The surface this nanobody covers on the arsenical resistance operon repressor is mainly one face of a helix and the stretch of chain that follows it, a mix of charged, polar and small hydrophobic residues.

Target sequence: MPTETAPAYTYPDRDEIRIEPVLHALADPVRLEIVRQLAATGEIACGNLDVRVSKSTLTHHLRTLREAGVIMGRQQGTARYNSLRQKDLDALFPGLLNGILHAPR

Starting nanobody: QWQLVESGGGLVQAGGSLRLSCTASGFTVSKYGTGWYRQTAGNEREWVAFILRNGSINYADSVKGRFTISRDNAKNTVYLQMNSLKPEDTAVYYCAALDIRTGDFSWGQGTPVTVSS

Predicted complex (target, then binder):
Amino acid sequence: MPTETAPAYTYPDRDEIRIEPVLHALADPVRLEIVRQLAATGEIACGNLDVRVSKSTLTHHLRTLREAGVIMGRQQGTARYNSLRQKDLDALFPGLLNGILHAPR
Amino acid sequence: QWQLVESGGGLVQAGGSLRLSCTASGFTVSKYGTGWYRQTAGNEREWVAFILRNGSINYADSVKGRFTISRDNAKNTVYLQMNSLKPEDTAVYYCAALDIRTGDFSWGQGTPVTVSS
């Protein structure tokens, strides 16, 4: 779980999100697993994510997704919940998340 | 073949309760994310409650405090206990299983729930 806190901590605004960092952030099997869980359940506390990596590795993956604009965080009590920025990504990149999450099989 | 079979739907008055069951065959429910979605006519399916492979449970805001998801691994079954039902809970309820490694979903056929006022 990230220990970084507030005053300088920002997510990119919608207008700051660019396709190349988003594609880069999604080009990893662990980060795809994170995204799929968030899409299925809305939001998940950091400690409850179903991944098989160390805490420090998870922190790095979450930072990569966050800085690209794929996820956002919400503090509630002592837990930080992660969620997809689905409205932003759908507006900027129509069909991208759907293609990743619901590819025909 | 993976199969998910829902049961327990029906007609109930507002304020009432129902318990939905979803029995899986062809795979073990505890090895996948499993849960419940619902759909009204002409609308997209919406998420209701989900148990991740690691046991973490999440609920949609609209059902928190009223619905409880649980899993019985010996029976390979997932349950949704629905209490304090409201007319807006009327929908076809679908059981689903998610493989987070591939993104594949498997769906049941659905069980209708009608909540009358």
């Amino acid at each position: 779980m990230p220990t970084e806190t507030a005053p300088a901590y920002t997510y990119p605004d919608r207008d700051e999100i660019r396709i190349e960092p988003v594609l880069h952030a999604l080009a990893d099997p662990v980060r795809l697993e994170i995204v799929r869980q968030l899409a299925a359940t809305g939001e998940i506390a950091c400690g409850n994510l179903d991944v098989r990596v160390s805490k420090s590795t998870l922190t790095h993956h979450l930072r990569t997704l966050r800085e690209a604009g794929v996820i956002m965080g919400r503090q509630q009590g002592t837990a930080r919940y992660n969620s997809l920025r689905q409205k932003d990504l759908d507006a900027l990149f129509p069909g991208l998340l759907n293609g990743i999450l619901h590819a025909p099989r | 073949q993976w199969q998910l079979v829902e049961s327990g739907g029906g007609l109930v008055q507002a304020g009432g309760s129902l318990r939905l069951s979803c029995t899986a065959s062809g795979f073990t429910v505890s090895k996948y994310g499993t849960g419940w979605y619902r759909q009204t006519a002409g609308n997209e399916r919406e998420w209701v409650a989900f148990i991740l492979r690691n046991g973490s449970i999440n609920y949609a805001d609209s059902v928190k405090g009223r619905f409880t998801i649980s899993r019985d691994n010996a029976k390979n079954t997932v349950y949704l206990q629905m209490n304090s039902l409201k007319p807006e809970d009327t929908a076809v309820y679908y059981c689903a299983a998610l493989d987070i490694r591939t993104g594949d979903f498997s769906w049941g056929q659905g069980t209708p729930v009608t909540v009358s006022s």

All structures and binding changes here are computed predictions, not measurements. Each variant is compared with the parent sequence, meaning the best design so far. Numbering runs sequentially along each chain and follows no antibody scheme, and mutations are always in the binder.

Consider Asn58→Trp/Gly103→Lys. Asn58, in CDR2, rests against target Thr41, while Gly103, in CDR3, grazes target Arg36 and Leu101. Predicted affinity is greatly lowered relative to the starting design. The variant cannot be placed reliably on the target; either larger side chain might crowd the interface.

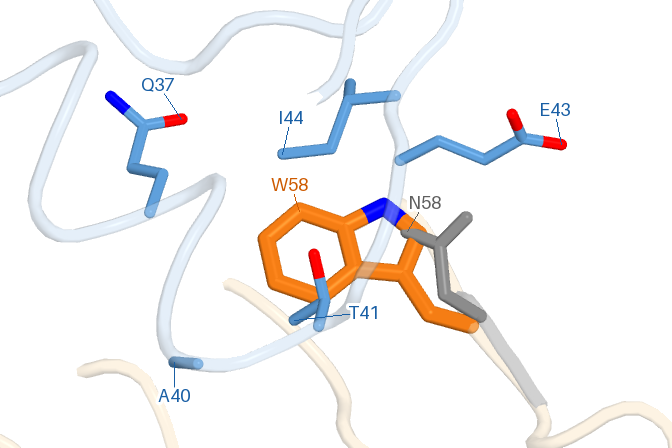
Asn58→Trp overlaid on the parent's pose, with the old side chain gray, the new one orange, and target residues including Thr41 and Glu43 blue. Here and below, any dashes link polar atoms that lie close in one sampled model; only those that persist from model to model count as bonds in the text.

In Arg53→Tyr/Asn58→Glu, the outgoing CDR2 arginine forms a salt bridge with target Asp50 but sits near the like charge of target Arg52, and Asn58 touches target Thr41. Predicted affinity goes down sharply. No dependable binding mode emerges, perhaps because removing a positive charge and adding a negative one suits this partly acidic surface poorly.

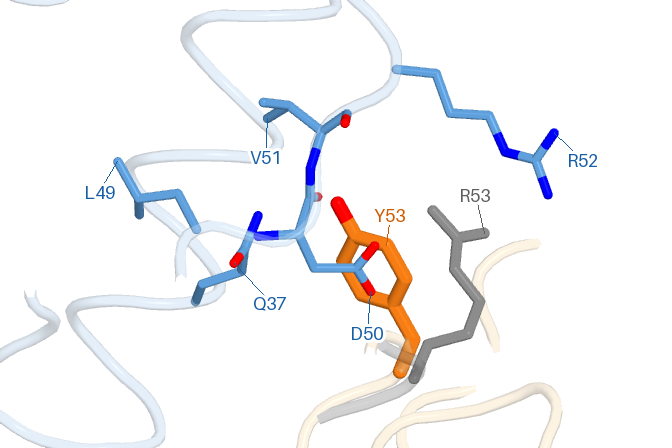
Arg53→Tyr overlaid on the parent's pose, by target Asp50 and Arg52.

Leu52→Phe/Ile100→Leu changes a CDR2 leucine lying against target Gln37 and Asp50, and a CDR3 isoleucine touching those two and target Glu33. The pair is predicted to render the binder more potent, and it is carried forward. Phe52 adds contact with target Ile44, and Leu100 packs against target Arg36 while keeping the backbone hydrogen bond to it. Binder Arg53 gains a salt bridge to target Glu33, and binder Asn58 a hydrogen bond to the backbone of target Glu43. A closer fit seems likely, though neither mutation can be credited alone.

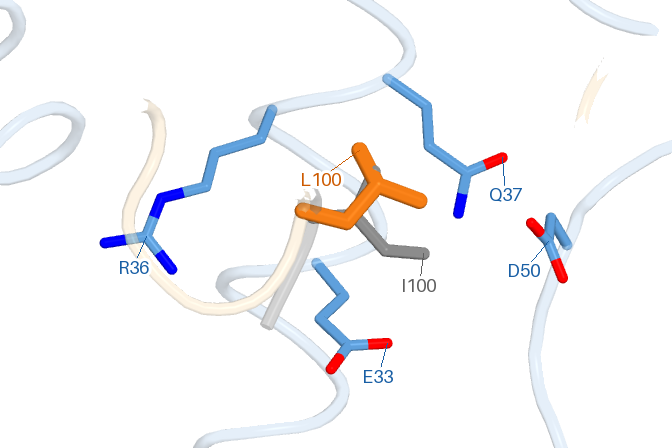
Ile100→Leu among target Glu33, Arg36, Gln37 and Asp50.

Ser56→Asn/Asp104→Arg replaces a CDR2 serine that touches target Asn48 and hydrogen-bonds to its backbone, plus a CDR3 aspartate with no lasting target contact. When both enter the parent sequence, modelled binding holds steady, and they are not kept. Asn56 does what the serine did, Arg104 only brushes target Pro104, and binder Trp47 loses contact with target Gly42. Both positions appear to have some latitude.

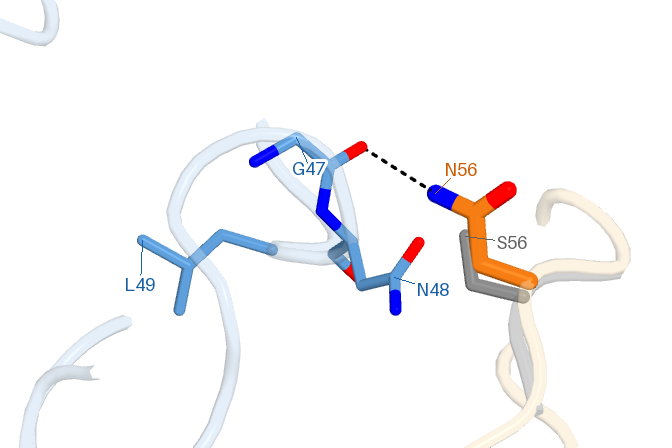
Ser56→Asn beside target Gly47, Asn48 and Leu49.

Next is Thr34→Ile/Arg101→Ser. Thr34, in CDR1, has no consistent partner on the target, and Arg101, in CDR3, hydrogen-bonds through its backbone to target Arg36. The prediction is essentially no change, so the parent sequence stays. Ile34 remains out of contact and Ser101 keeps the bond, presumably because a backbone interaction does not need the arginine side chain.

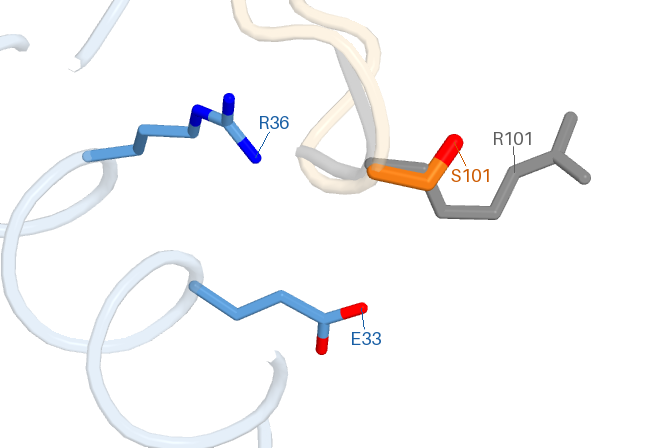
Arg101→Ser near target Glu33 and Arg36.

Ile57→Leu/Phe105→Val alters two glancing contacts, CDR2 Ile57 with target Asn48 and CDR3 Phe105 with target Ala40. The variant is expected to leave the binder about as able to bind, and it is set aside. Leu57 still skims target Asn48, while Val105 makes no regular contact. The phenylalanine's light touch apparently contributes little.

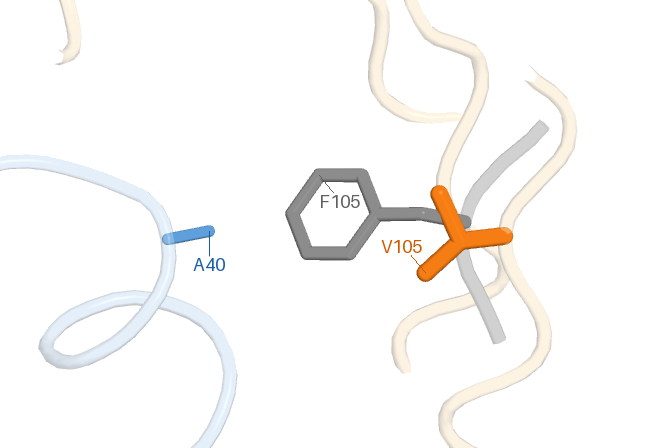
Phe105→Val beside target Ala40.

Take Leu98→Tyr/Leu100→Gly, both in CDR3. Leu98 just reaches target Arg36 and Ala40, and Leu100 nestles among target Glu33, Arg36, Gln37 and Asp50. Computed affinity is much lowered, and the complex no longer has a clear arrangement. Glycine may leave a gap and loosen the loop, and tyrosine may be too large, but the effects cannot be separated.

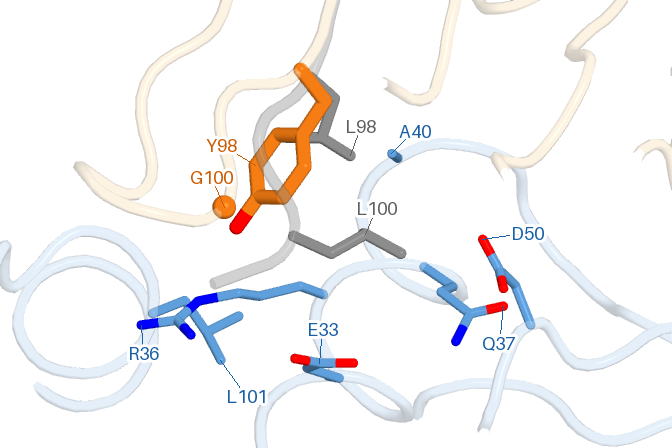
Leu98→Tyr/Leu100→Gly overlaid on the parent's pose, with target Glu33, Arg36, Gln37, Ala40 and Asp50.

With Phe52→His/Thr102→Asp, the original ring lies against target Gln37, Ile44 and Asp50, and the CDR3 threonine grazes target Arg36 and Leu101 through Pro104. Predicted affinity goes down steeply. There is no trustworthy complex to inspect, but a smaller, more polar ring could pack less well, and the aspartate could be costly to shield from water.

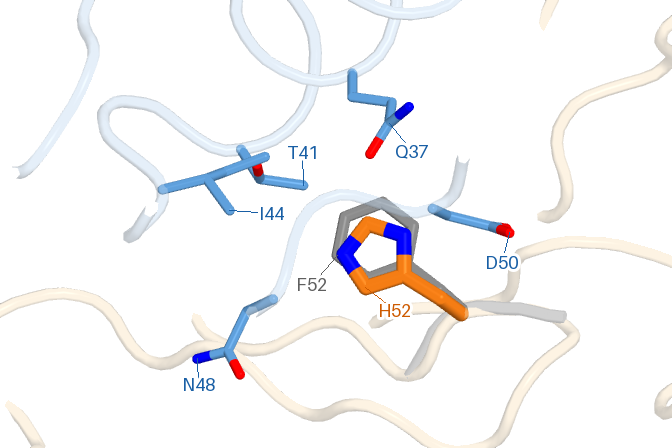
Phe52→His overlaid on the parent's pose, with target Gln37, Ile44 and Asp50.

Gly33→Ala/Phe105→Trp changes a CDR1 glycine without steady target contact and the phenylalanine that skims target Ala40. By prediction, this renders the binder more potent, and the variant becomes the parent sequence. Trp105 now sits against target Ala40, while Ala33 stays off the target. Binder Asn58 gains packing with target Thr41, and Phe52 loses it with target Ile44. The larger ring plausibly closes a gap, although alanine could also help by steadying its loop.

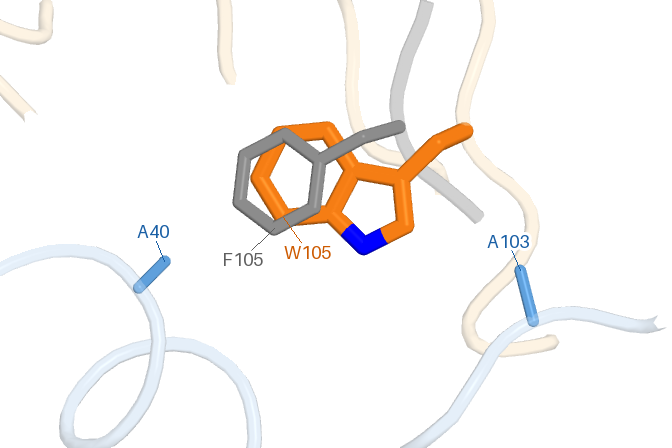
Phe105→Trp near target Ala40 and Ala103.

In Phe52→Asn/Arg53→Lys, the phenylalanine being replaced now touches target Gln37, Thr41 and Asp50, and the arginine forms salt bridges with target Glu33 and Asp50. When these mutations are introduced, predicted binding declines severely, with no settled placement. Asparagine lacks the ring's broad surface, and lysine, though positive, may not span the two acids as arginine does.

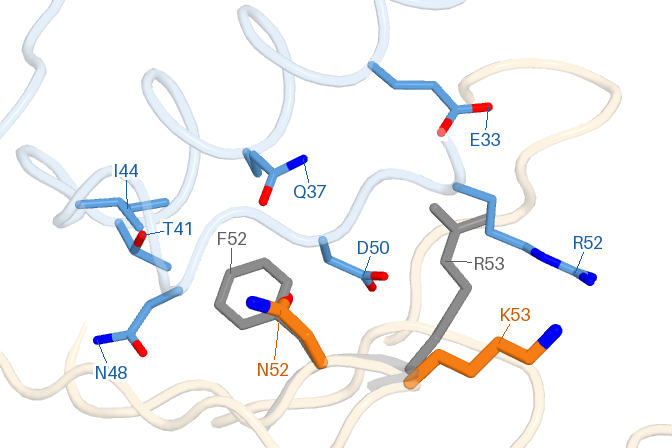
Phe52→Asn/Arg53→Lys overlaid on the parent's pose, with target Glu33, Gln37, Thr41 and Asp50.

Arg53→Tyr/Thr102→Asp swaps that same bridging arginine and a threonine in faint contact with target Arg36. The computed result is a large regression from the parent sequence, and the new contacts cannot be read reliably. A more negative binder facing target Glu33 and Asp50 is a reasonable explanation, though neither mutation has been tested alone.

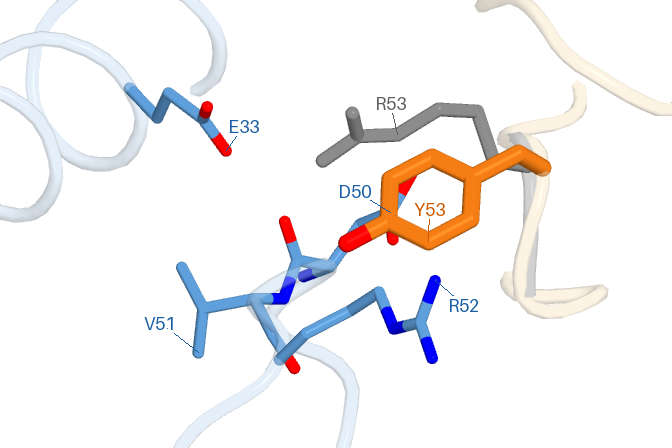
Arg53→Tyr overlaid on the parent's pose, by target Glu33, Asp50 and Arg52.

Asp104→Arg/Trp105→Met changes an aspartate with no regular target partner and the tryptophan resting on target Ala40. The variant is predicted to leave the binder less able to bind. Neither new residue holds a target contact, and binder Arg53 comes close to the positive target Arg52. Lost ring packing would fit, since Asp104→Arg was tolerated in an earlier pair, but repulsion may contribute.

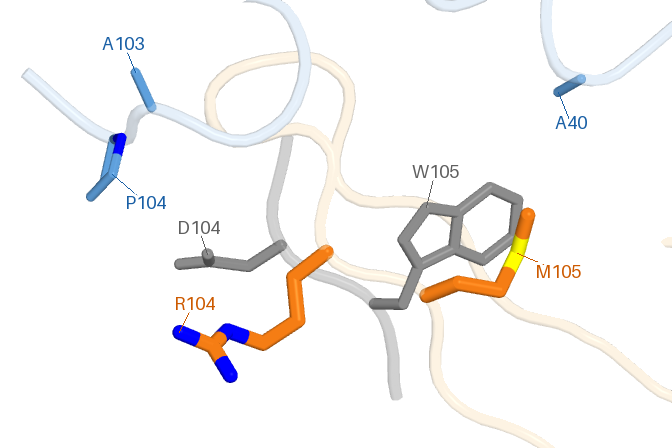
Asp104→Arg/Trp105→Met near target Ala40, Ala103 and Pro104.

Consider Asn54→Arg/Trp105→Ile. Asn54, in CDR2, hydrogen-bonds to the backbone of target Leu49 and leans on target Asp50, while Trp105 covers target Ala40. Predicted affinity is far lower than the parent's. Arg54 still touches target Asp50 but bonds to the backbone of target Val51 instead, and Ile105 has no stable contact. The shifted bond and the missing packing may both cost something.

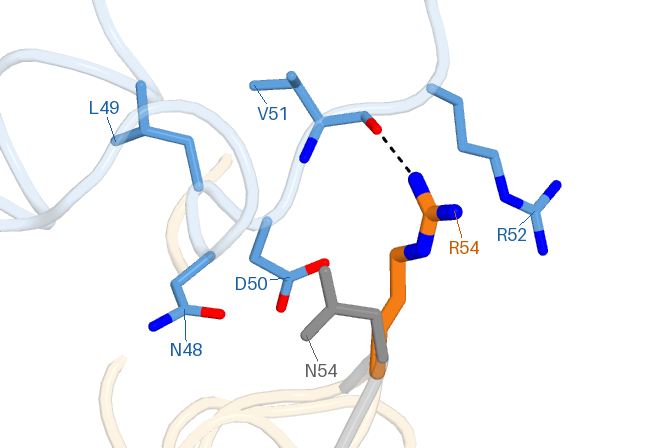
Asn54→Arg beside target Leu49, Asp50 and Val51.

Phe50→Tyr/Gly103→Tyr alters a CDR2 ring pressed against target Thr41 and the glycine that grazes target Arg36 and Leu101. Predicted affinity drops a long way, and no convincing complex forms in the model. There may be too little room for the added hydroxyl at binder position 50, the large side chain at 103, or both.

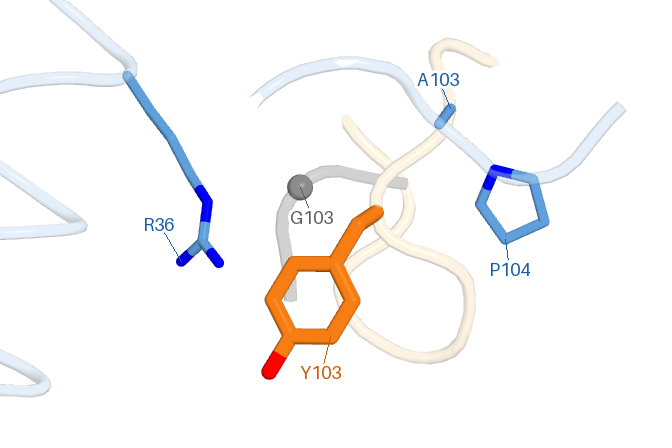
Gly103→Tyr overlaid on the parent's pose, near target Arg36, Ala103 and Pro104.

Phe52→Gln/Ser56→Arg replaces the ring on target Gln37, Thr41 and Asp50 and the serine bonded to target Asn48. Modelling suggests this renders the binder far less potent, with its position on the target uncertain. That fits the other polar replacements of Phe52, although each came with a second mutation and a long arginine could itself interfere.

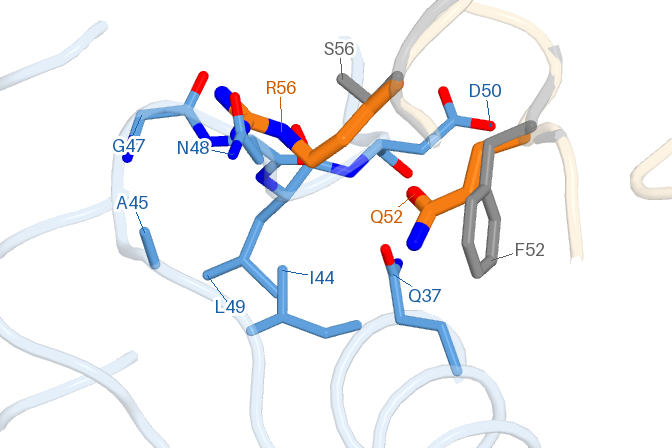
Phe52→Gln/Ser56→Arg overlaid on the parent's pose, with target Gln37, Asn48 and Asp50.

In Asn54→Val/Leu98→Trp, the asparagine contacts target Leu49 and Asp50, and the leucine lightly meets target Arg36 and Ala40. When the pair is introduced, computed binding declines heavily, leaving no well-defined complex. Valine's side chain cannot hydrogen-bond and tryptophan may overfill its space; either could be responsible.

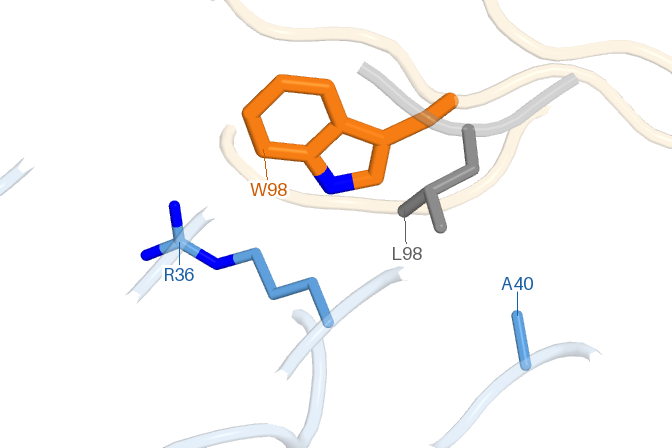
Leu98→Trp overlaid on the parent's pose, by target Arg36 and Ala40.

Asn54→Arg/Asp104→Gly changes the asparagine bonded to the backbone of target Leu49, along with the aspartate that lacks a steady contact. The prediction is a regression from the parent sequence. Arg54 bonds to the backbones of target Leu49 and Val51 and touches target Asp50, while Gly104 stays clear. These contacts do not explain the decline.

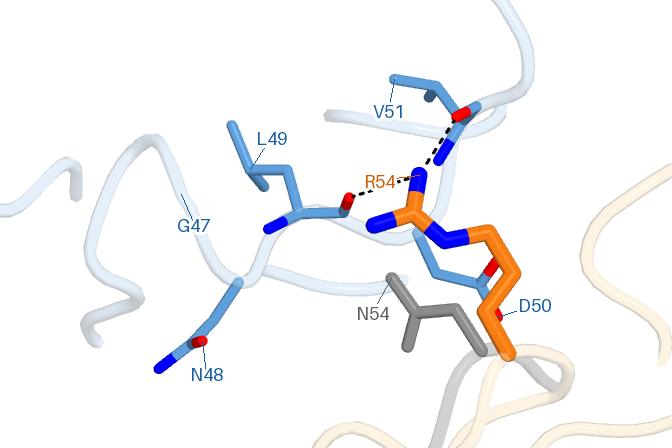
Asn54→Arg with target Asn48, Leu49, Asp50 and Val51.

Ser56→Thr/Leu100→Phe replaces the serine bonded to target Asn48 and the leucine seated among target Glu33, Arg36, Gln37 and Asp50. The variant is expected to leave the binder much less able to bind. Thr56 touches target Asn48 without the hydrogen bond, and Phe100 loses target Glu33 and Asp50. Although binder Phe52 regains target Ile44, binder Asn54 loses its bond to target Leu49, and binder Arg53 loses its bridge to target Glu33 and nears target Arg52. Added bulk at either site seems to disturb the surrounding polar network.

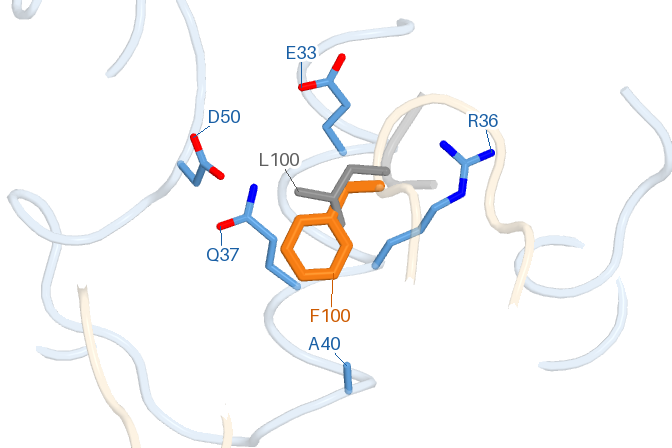
Leu100→Phe among target Glu33, Arg36, Gln37 and Asp50.

Take Arg53→Lys/Asp104→Pro. The arginine pairs with target Glu33 and Asp50 and also bonds to the latter's backbone; the aspartate has no lasting contact. Predicted affinity is greatly lowered, and the binding geometry is unresolved. Lysine may be unable to reproduce arginine's hydrogen bonds, or proline may distort CDR3.

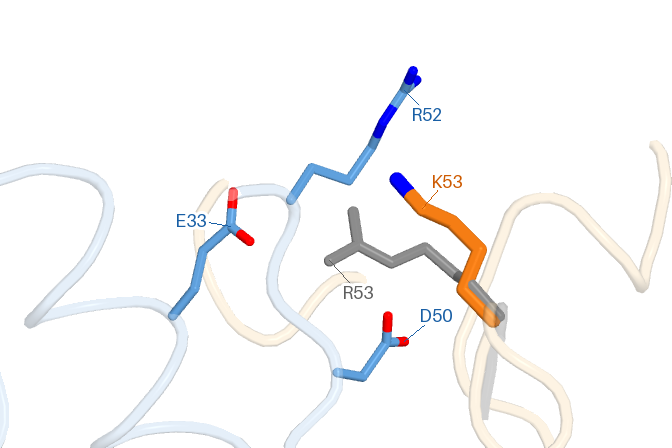
Arg53→Lys overlaid on the parent's pose, with target Glu33, Asp50 and Arg52.

The best design overall carries Gly33→Ala/Leu52→Phe/Ile100→Leu/Phe105→Trp. It is predicted to bind far better than the starting nanobody, and its interface is modelled with confidence.

Final sequence: QWQLVESGGGLVQAGGSLRLSCTASGFTVSKYATGWYRQTAGNEREWVAFIFRNGSINYADSVKGRFTISRDNAKNTVYLQMNSLKPEDTAVYYCAALDLRTGDWSWGQGTPVTVSS

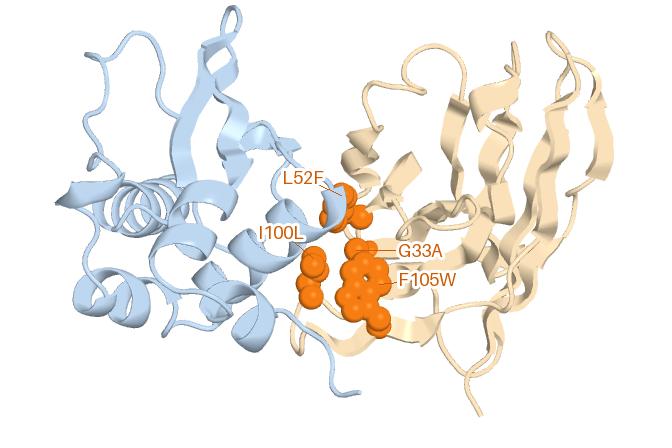
The whole final complex, with the target pale blue, the binder pale orange and the side chains that differ from the start as orange spheres.

Because the mutations came in pairs, what this target wants at any one position is an inference. The predictions favor hydrophobic side chains of well-matched size against its helix: Phe52 over target Gln37 and Thr41, Leu100 among target Glu33, Arg36 and Gln37, and Trp105 on target Ala40, accompanied by binder Ala33. Binder Trp47 and Phe50 also cover target Thr41, and binder Tyr37 bonds to the backbone of target Ala40.

Around that packing, they favor a polar CDR2, with Arg53 bridging target Glu33 and Asp50, and the compact Asn54, Ser56 and Asn58 hydrogen-bonding to the target's backbone. Binder positions 34, 57 and 101 look more forgiving, and 56 accepts asparagine. In the binder, the predictions argue against polar residues at 52, lysine or tyrosine at 53, arginine or valine at 54, glycine or phenylalanine at 100, aspartate at 102, added bulk at 58, 98 or 103, and trading Trp105 for something smaller.